Researcher: The surface in question, on an autophagy-related protein from Brachionus, combines helices, strands and loops, with charged side chains among hydrophobic ones. The binder is an 89-residue helical miniprotein.

Target sequence: MRIEYKEKNSLEKRLRDSQELLKKYPDRVPIVLEKRKNRSWNPFHHETNGLIELKNNKFLAPKDLTVGQFFHIVRKNLNLRPDEALYFFINNKMPLLTASLGSIYREEHDQDQFLYVLYSQEETFG

Starting binder: MESEEEEESDEILMDIIMARLNGWLLLVDAYEENKEKALAELADIYNDFLEFKKEGKLSEETEKEILEAFEDLKDVSPEVREFIEKIMQ

Computed backbone of the complex, before any changes:
Amino acid sequence: MRIEYKEKNSLEKRLRDSQELLKKYPDRVPIVLEKRKNRSWNPFHHETNGLIELKNNKFLAPKDLTVGQFFHIVRKNLNLRPDEALYFFINNKMPLLTASLGSIYREEHDQDQFLYVLYSQEETFG
Amino acid sequence: MESEEEEESDEILMDIIMARLNGWLLLVDAYEENKEKALAELADIYNDFLEFKKEGKLSEETEKEILEAFEDLKDVSPEVREFIEKIMQ
Repeated sequence: MRIEYKEKNSLEKRLRDSQELLKKYPDRVPIVLEKRKNRSWNPFHHETNGLIELKNNKFLAPKDLTVGQFFHIVRKNLNLRPDEALYFFINNKMPLLTASLGSIYREEHDQDQFLYVLYSQEETFG
Repeated sequence: MESEEEEESDEILMDIIMARLNGWLLLVDAYEENKEKALAELADIYNDFLEFKKEGKLSEETEKEILEAFEDLKDVSPEVREFIEKIMQ
């Protein structure tokens, strides 16, 4: 799974970023939110999906926020209509909506101590 | 001994400030009952930005982008606008 933040930034930089955040905000979950890259490179795709990439994709979220609450807020920020699908992927799995971000973080954070969340309008089981 | 770690510091500090602002913006609706706490957090983010600026760690372009992000937050509500105007004076 391609994660742009990891491709553009060394592990040392990513660790410095996350550890600075966690030192100051121990009750928060540092999240990198990215659009899941599929193999489609259609240059007209930016409007047909209704999804845009967020300008800045790092978040500090409360540990007791559920995945479902975070999901709802992300849908709102992407201006998705109620009939438009959105899927989250964490480590190639769709997370349980009832799980807290704190519990997901403890089990699924990266070695750089960020939680990577990918979003897509396409449900891909593979 | 004294190597200038230059532009990596600038980019890292910008990412940190923006992640805090994104987190704040994402949660401002969720903290409706604790508006004082939310506004205090916004002020704390601005103070960290000022500290980075004072230390000379930010490029002119990065300072401009961060200030524009704070300007954009003025549109969240009249209360937030008034608060941002107060802390940025």

Modeller: All structures and binding effects here are computed estimates that experiments would have to confirm. Each variant is compared with the parent, the best design so far.

Researcher: What's the likely effect of Glu11 to Ile with Leu27 to Val, in the binder's first helix?

Modeller: Likely no real change. Neither the starting design nor this variant settles into a reliable position on the target, so there are no contacts to compare. The starting design remains the parent.

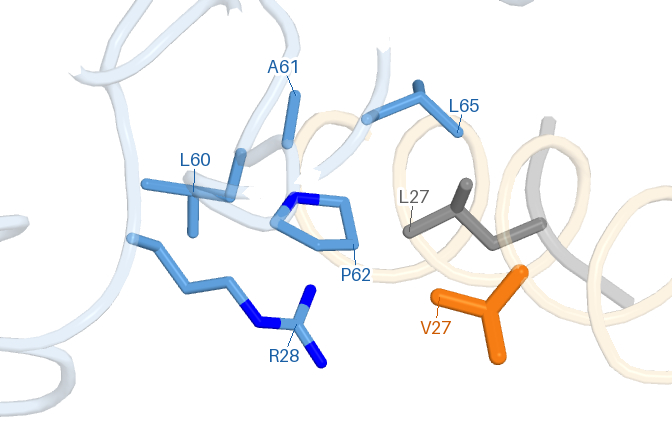
Leu27 to Val near target Pro62 and Leu65, with the old side chain gray, the new one orange and target residues blue. Only one of the repeated predictions is pictured each time, with dashes for its possible hydrogen bonds; the discussion ignores those that don't recur across predictions.

Researcher: Which way does Asp15 to Lys, in the same helix, shift predicted affinity?

Modeller: Downward. The charge is reversed, but placement is still uncertain, so no particular contact explains the drop.

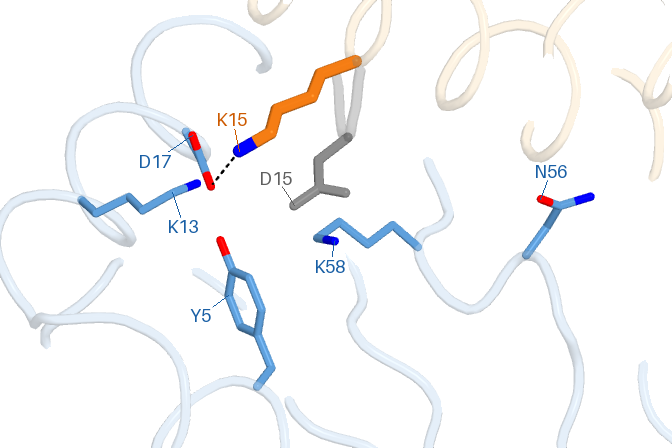
Asp15 to Lys, with target Lys13, Asp17 and Lys58.

Researcher: Is modelled binding worse or better with Ile12 to Phe and Ala19 to Leu?

Modeller: Worse. Both add hydrophobic bulk to the first helix without producing a dependable binding mode, and neither is kept.

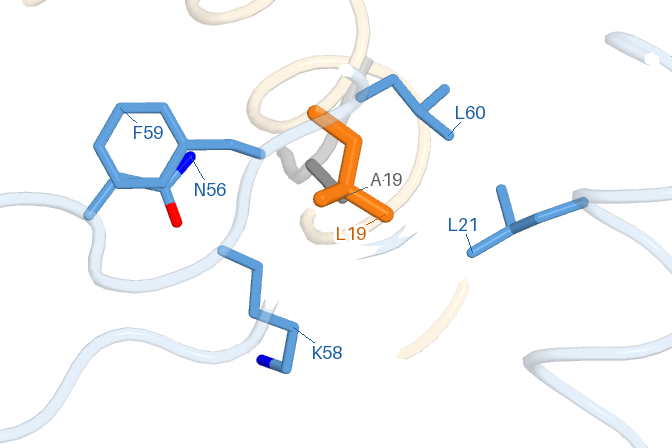
Ala19 to Leu, with target Leu21, Lys58, Phe59 and Leu60.

Researcher: What should we expect from Arg20 to Phe with Glu41 to Lys, the latter in the second helix?

Modeller: A predicted loss in binding. The complex remains too poorly defined to show why, and the parent stands.

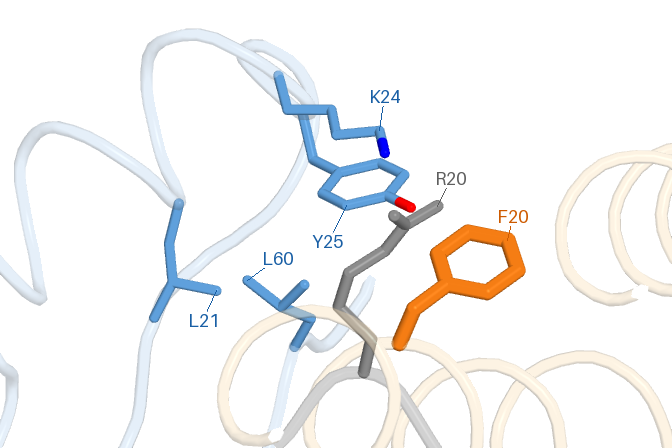
Arg20 to Phe, with target Lys24, Tyr25 and Leu60.

Researcher: Predict the direction for Arg20 to His with second-helix Asp48 to Glu.

Modeller: Upward; affinity likely rises, and a defined interface appears. Binder His20 lies against target Tyr25 and hydrogen-bonds to it. Binder Glu48 also hydrogen-bonds to Tyr25 and forms a salt bridge with target Lys24. Histidine offers a flat, polar ring and glutamate reaches farther than aspartate, so either could be helping. This becomes the parent.

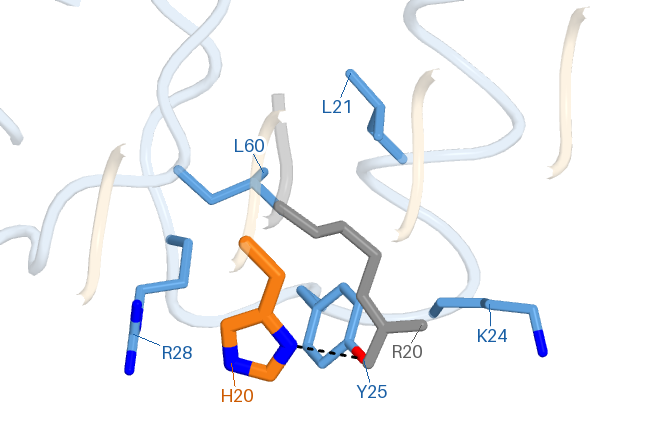
Arg20 to His, with target Lys24, Tyr25 and Leu60.

Researcher: Is binding expected to be worse or better with Ser9 to Lys, early in the first helix?

Modeller: Better, although neither side chain keeps hold of the target. Elsewhere, binder Asp15 now rests against target Asp17, and binder Glu65 forms a salt bridge with target Lys55. Any benefit is presumably indirect. Lys9 is carried forward.

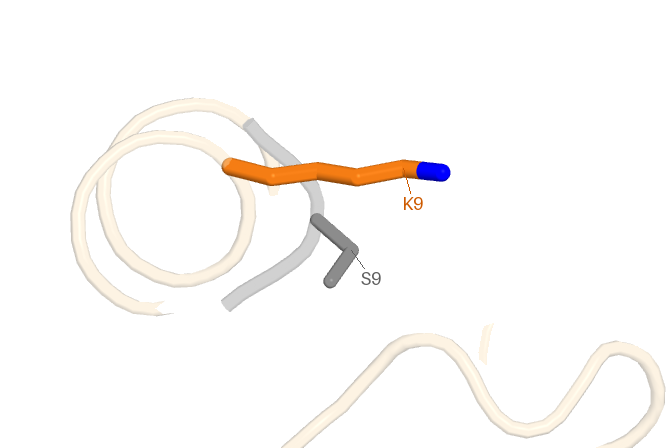
Ser9 to Lys, with the old binder laid onto the new pose and no target residue near enough to draw.

Researcher: What's the likely effect of Asp15 to Lys on this parent, together with first-helix Ala30 to Met?

Modeller: Likely a large loss in binding, and the defined interface disappears. Binder Asp15 sits near the like charge of target Asp17, but it has a salt bridge to target Lys58, which lysine could repel. Binder Ala30 only grazes target Leu65, and methionine may be too long there. Either could be responsible, and both are dropped.

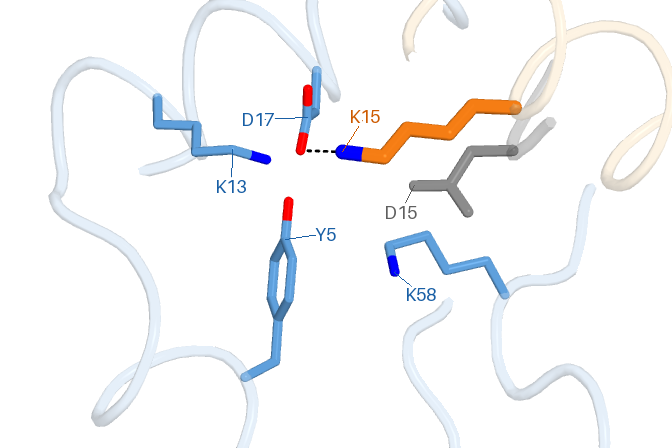
Asp15 to Lys, with target Asp17 and Lys58.

Researcher: Where does predicted affinity go with Glu41 to Arg and Glu48 to Met?

Modeller: Sharply downward, again with no reliable placement. In the parent, binder Glu41 pairs with target Arg28, and binder Glu48 with target Lys24. The variant removes both acids and puts a positive charge by Arg28, which plausibly unseats the second helix.

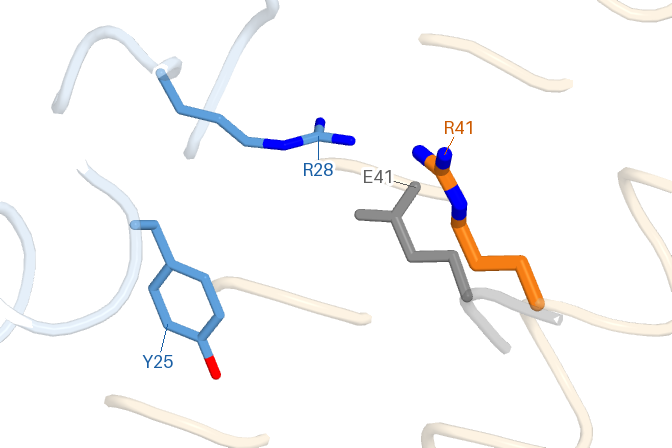
Glu41 to Arg, with target Tyr25 and Arg28.

Researcher: Is predicted binding worse or better with His20 to Arg and, in the third helix, Glu65 to Lys?

Modeller: Worse. Binder Arg20 packs against target Tyr25 and hydrogen-bonds to it, but lacks histidine's contact with target Leu60. Binder Lys65 gives up the salt bridge to target Lys55. Either loss could matter, and the parent is unchanged.

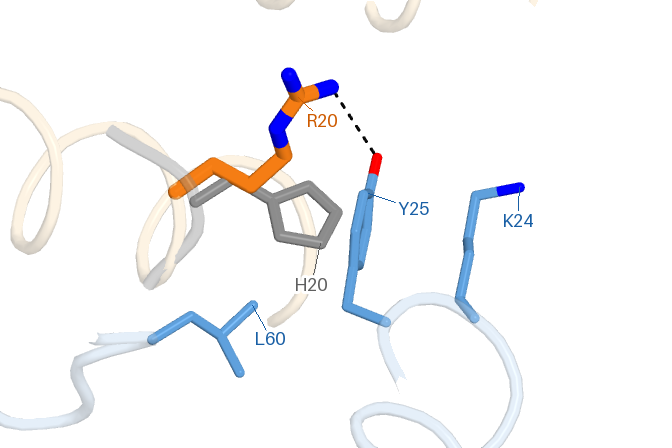
His20 to Arg, with target Lys24, Tyr25 and Leu60.

Researcher: What's the likely effect of Ala19 to Thr with Leu27 to Phe?

Modeller: Likely a gain in binding. Binder Thr19 keeps alanine's contacts with the target strand at Lys58, Phe59 and Leu60, including a backbone-to-backbone hydrogen bond with Leu60, and adds target Leu21. Binder Leu27 only brushes target Arg28, whereas Phe27 nestles among target Phe59, Ala61, Pro62, Leu65, Phe70 and Ile73. An aromatic ring suits that hydrophobic pocket, though the credit can't be divided. Both enter the parent.

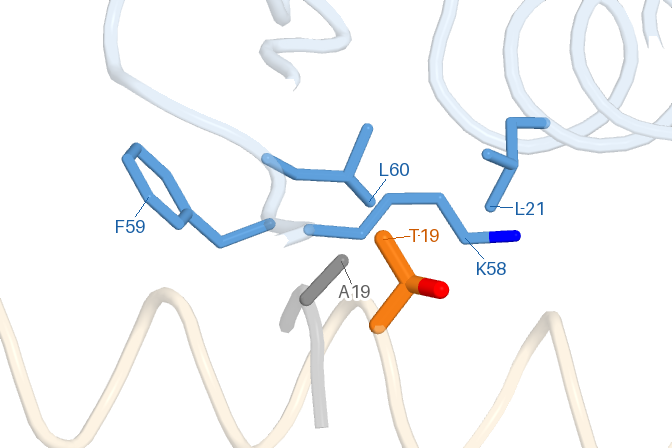
Ala19 to Thr, with target Leu21, Lys58, Phe59 and Leu60.

Researcher: Predict how Asp15 to Asn shifts affinity.

Modeller: Downward; affinity likely drops. The neutral amide removes the like-charge pairing with target Asp17 and hydrogen-bonds to its backbone, but the salt bridge to target Lys58 becomes a hydrogen bond. In this parent, that trade apparently costs more than it returns, so Asp15 stays.

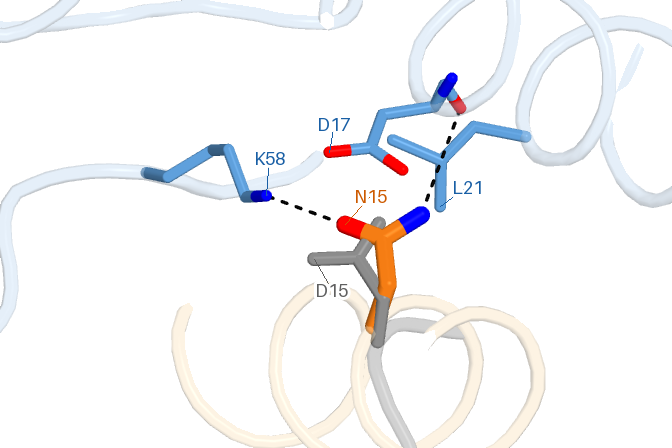
Asp15 to Asn, with target Asp17, Leu21 and Lys58.

Researcher: Is modelled binding worse or better with Leu26 to Trp, in the first helix?

Modeller: Worse. Tryptophan keeps leucine's contacts with target Phe59, Ile73 and Asn77, and also reaches Leu33, Leu54 and Val74. However, binder Thr19 no longer packs against target Leu60. The larger ring may nudge the helix out of its fit, so touching more of the target needn't help. Leu26 is retained.

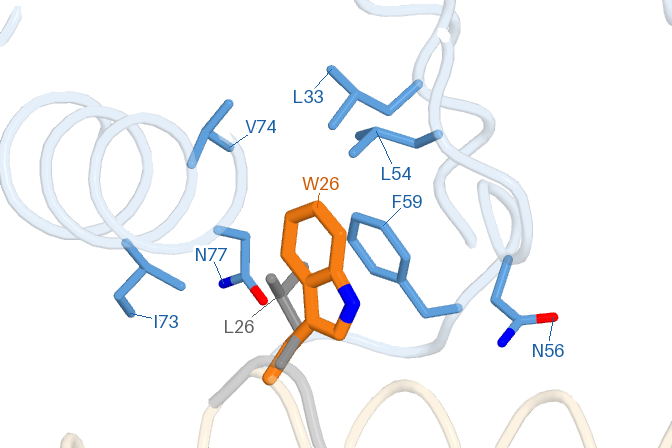
Leu26 to Trp, with target Leu33, Leu54, Phe59, Ile73, Val74 and Asn77.

Researcher: What should we expect from Ala30 to Val with Glu32 to Met, farther along that helix?

Modeller: A predicted gain. Binder Ala30 touches target Ile73, while Val30 meets target Leu65, and binder Asn22 picks up target Phe59. Binder position 32 has no lasting target contact either way. Valine may suit the pocket's hydrophobic edge, but its effect isn't isolated. This is the new parent.

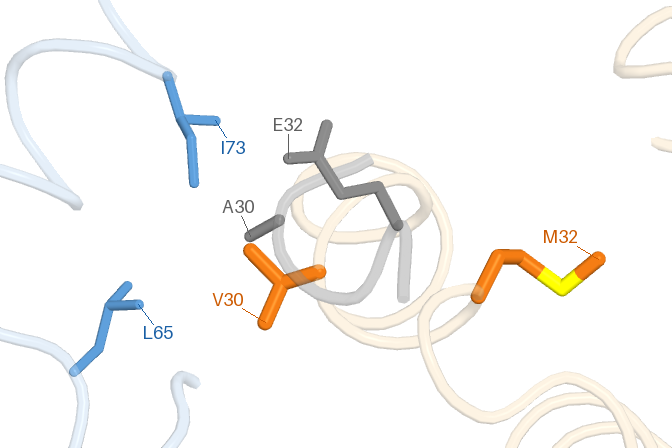
Ala30 to Val and Glu32 to Met, with target Leu65 and Ile73.

Researcher: Which way does predicted affinity move with Asp15 to Asn plus third-helix Val76 to Ile?

Modeller: Neither way; it is about unchanged. Binder Asn15 again hydrogen-bonds to target Lys58 and the Asp17 backbone in place of the salt bridge. Binder position 76 stays off the interface, while binder Asn22 trades target Lys58 and Phe59 for Asn56. The parent stands.

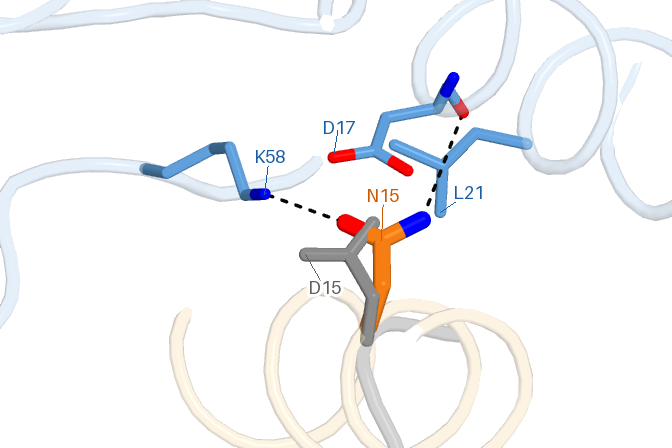
Asp15 to Asn, with target Asp17, Leu21 and Lys58.

Researcher: Is binding expected to be worse or better with His20 to Gln?

Modeller: Worse. Glutamine preserves the hydrogen bond and packing with target Tyr25 but misses target Leu60, as arginine does. Since this substitution comes alone, it suggests that the histidine ring earns its place by reaching both. His20 stays.

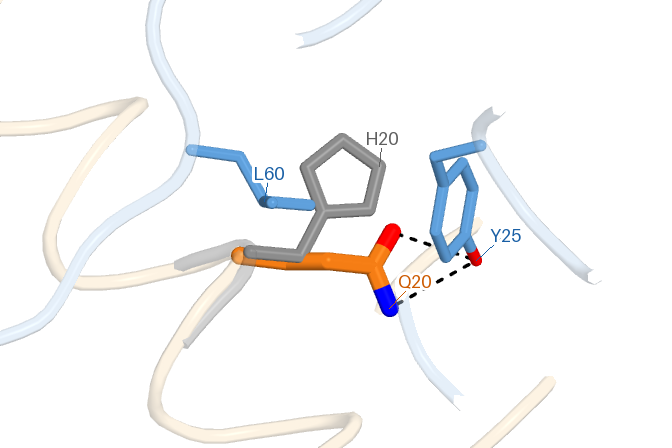
His20 to Gln, with target Tyr25 and Leu60.

Researcher: What's the likely effect of Asp15 to Asn with first-helix Glu33 to Gln?

Modeller: Likely no real change. Binder Asn15 makes the same hydrogen bonds and also touches target Leu21, but binder Phe27 loses target Phe59. Binder position 33 makes no consistent contact in either form. Neither substitution is adopted.

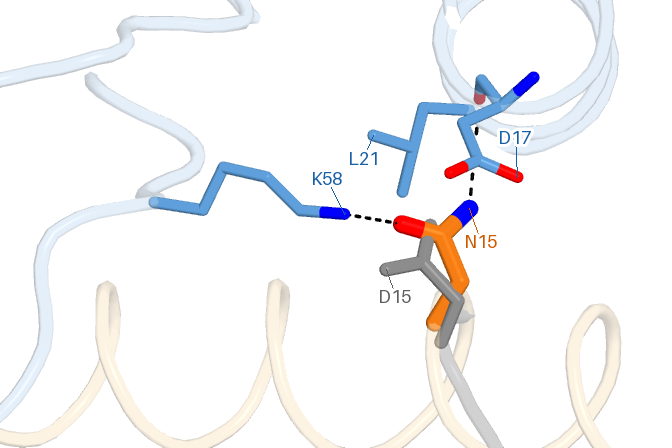
Asp15 to Asn, with target Asp17, Leu21 and Lys58.

Researcher: Predict the direction for Phe27 to Tyr with Glu48 to Gln.

Modeller: Downward; affinity likely drops. Of phenylalanine's pocket contacts, binder Tyr27 retains only target Pro62, perhaps because its hydroxyl is hard to bury. Binder Gln48 still lies against target Lys24 but loses the salt bridge, along with the hydrogen bond to target Tyr25. Both may contribute, and both are dropped.

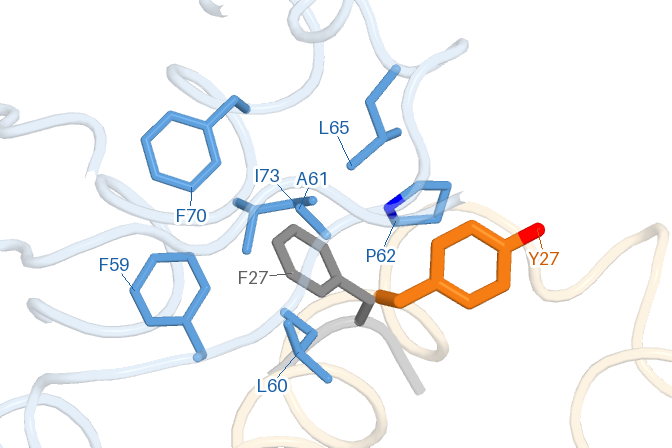
Phe27 to Tyr, with target Phe59, Pro62, Leu65, Phe70 and Ile73.

Researcher: Is predicted binding worse or better with Asp15 to Asn and first-helix Leu25 to Ala?

Modeller: Better, and both are kept. Binder Asn15 exchanges the salt bridge for hydrogen bonds to target Lys58 and the Asp17 backbone, and touches Leu21. Binder position 25 has no stable target contact before or after. Asn15 makes the same contacts alongside Gln33 without a predicted gain, so contacts don't explain this result. Its value seems to depend on the rest of the binder.

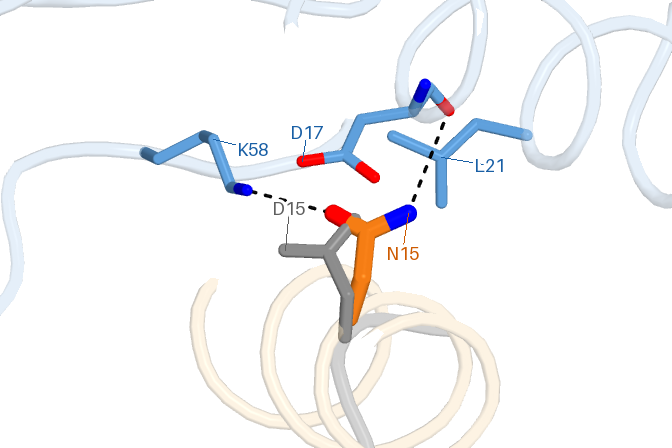
Asp15 to Asn, with target Asp17, Leu21 and Lys58.

Researcher: Which design comes out best overall?

Modeller: That last variant, which has a confidently modelled interface and far better predicted binding than the start. It carries Lys9, Asn15, Thr19, His20, Ala25, Phe27, Val30, Met32 and Glu48.

Final binder: MESEEEEEKDEILMNIIMTHLNGWALFVDVYMENKEKALAELADIYNEFLEFKKEGKLSEETEKEILEAFEDLKDVSPEVREFIEKIMQ

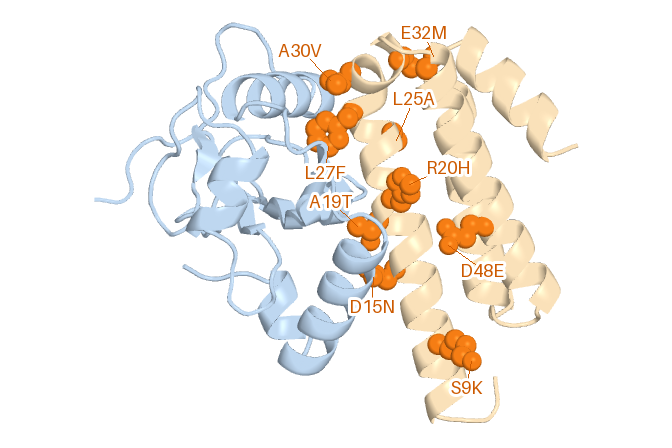
The whole final complex, with the target pale blue, the binder pale orange and side chains that differ from the start as orange spheres.

Researcher: What does this target want from a binder?

Modeller: The predictions favor a helix that lays Phe27 in the hydrophobic pocket around target Phe59, Leu65, Phe70 and Ile73, flanked by the moderately sized Leu26 and Val30. They favor a compact residue such as Thr19 against the target's strand, with its backbone bonded to Leu60, and His20 reaching both target Tyr25 and Leu60. Binder position 15, between target Asp17 and Lys58, takes aspartate or asparagine depending on context.

Around that core, the favored design sets acids against the target's basic residues: binder Glu41 with Arg28, Glu48 with Lys24, Glu8 and Glu11 with Arg16, Asp29 with Lys76, and Asp72 with Lys55.

The predictions argue against tryptophan at binder position 26, glutamine at 20 and lysine at 15. Less certainly, since these come only in pairs, they disfavor tyrosine at 27 and removing the acids at 41 and 48.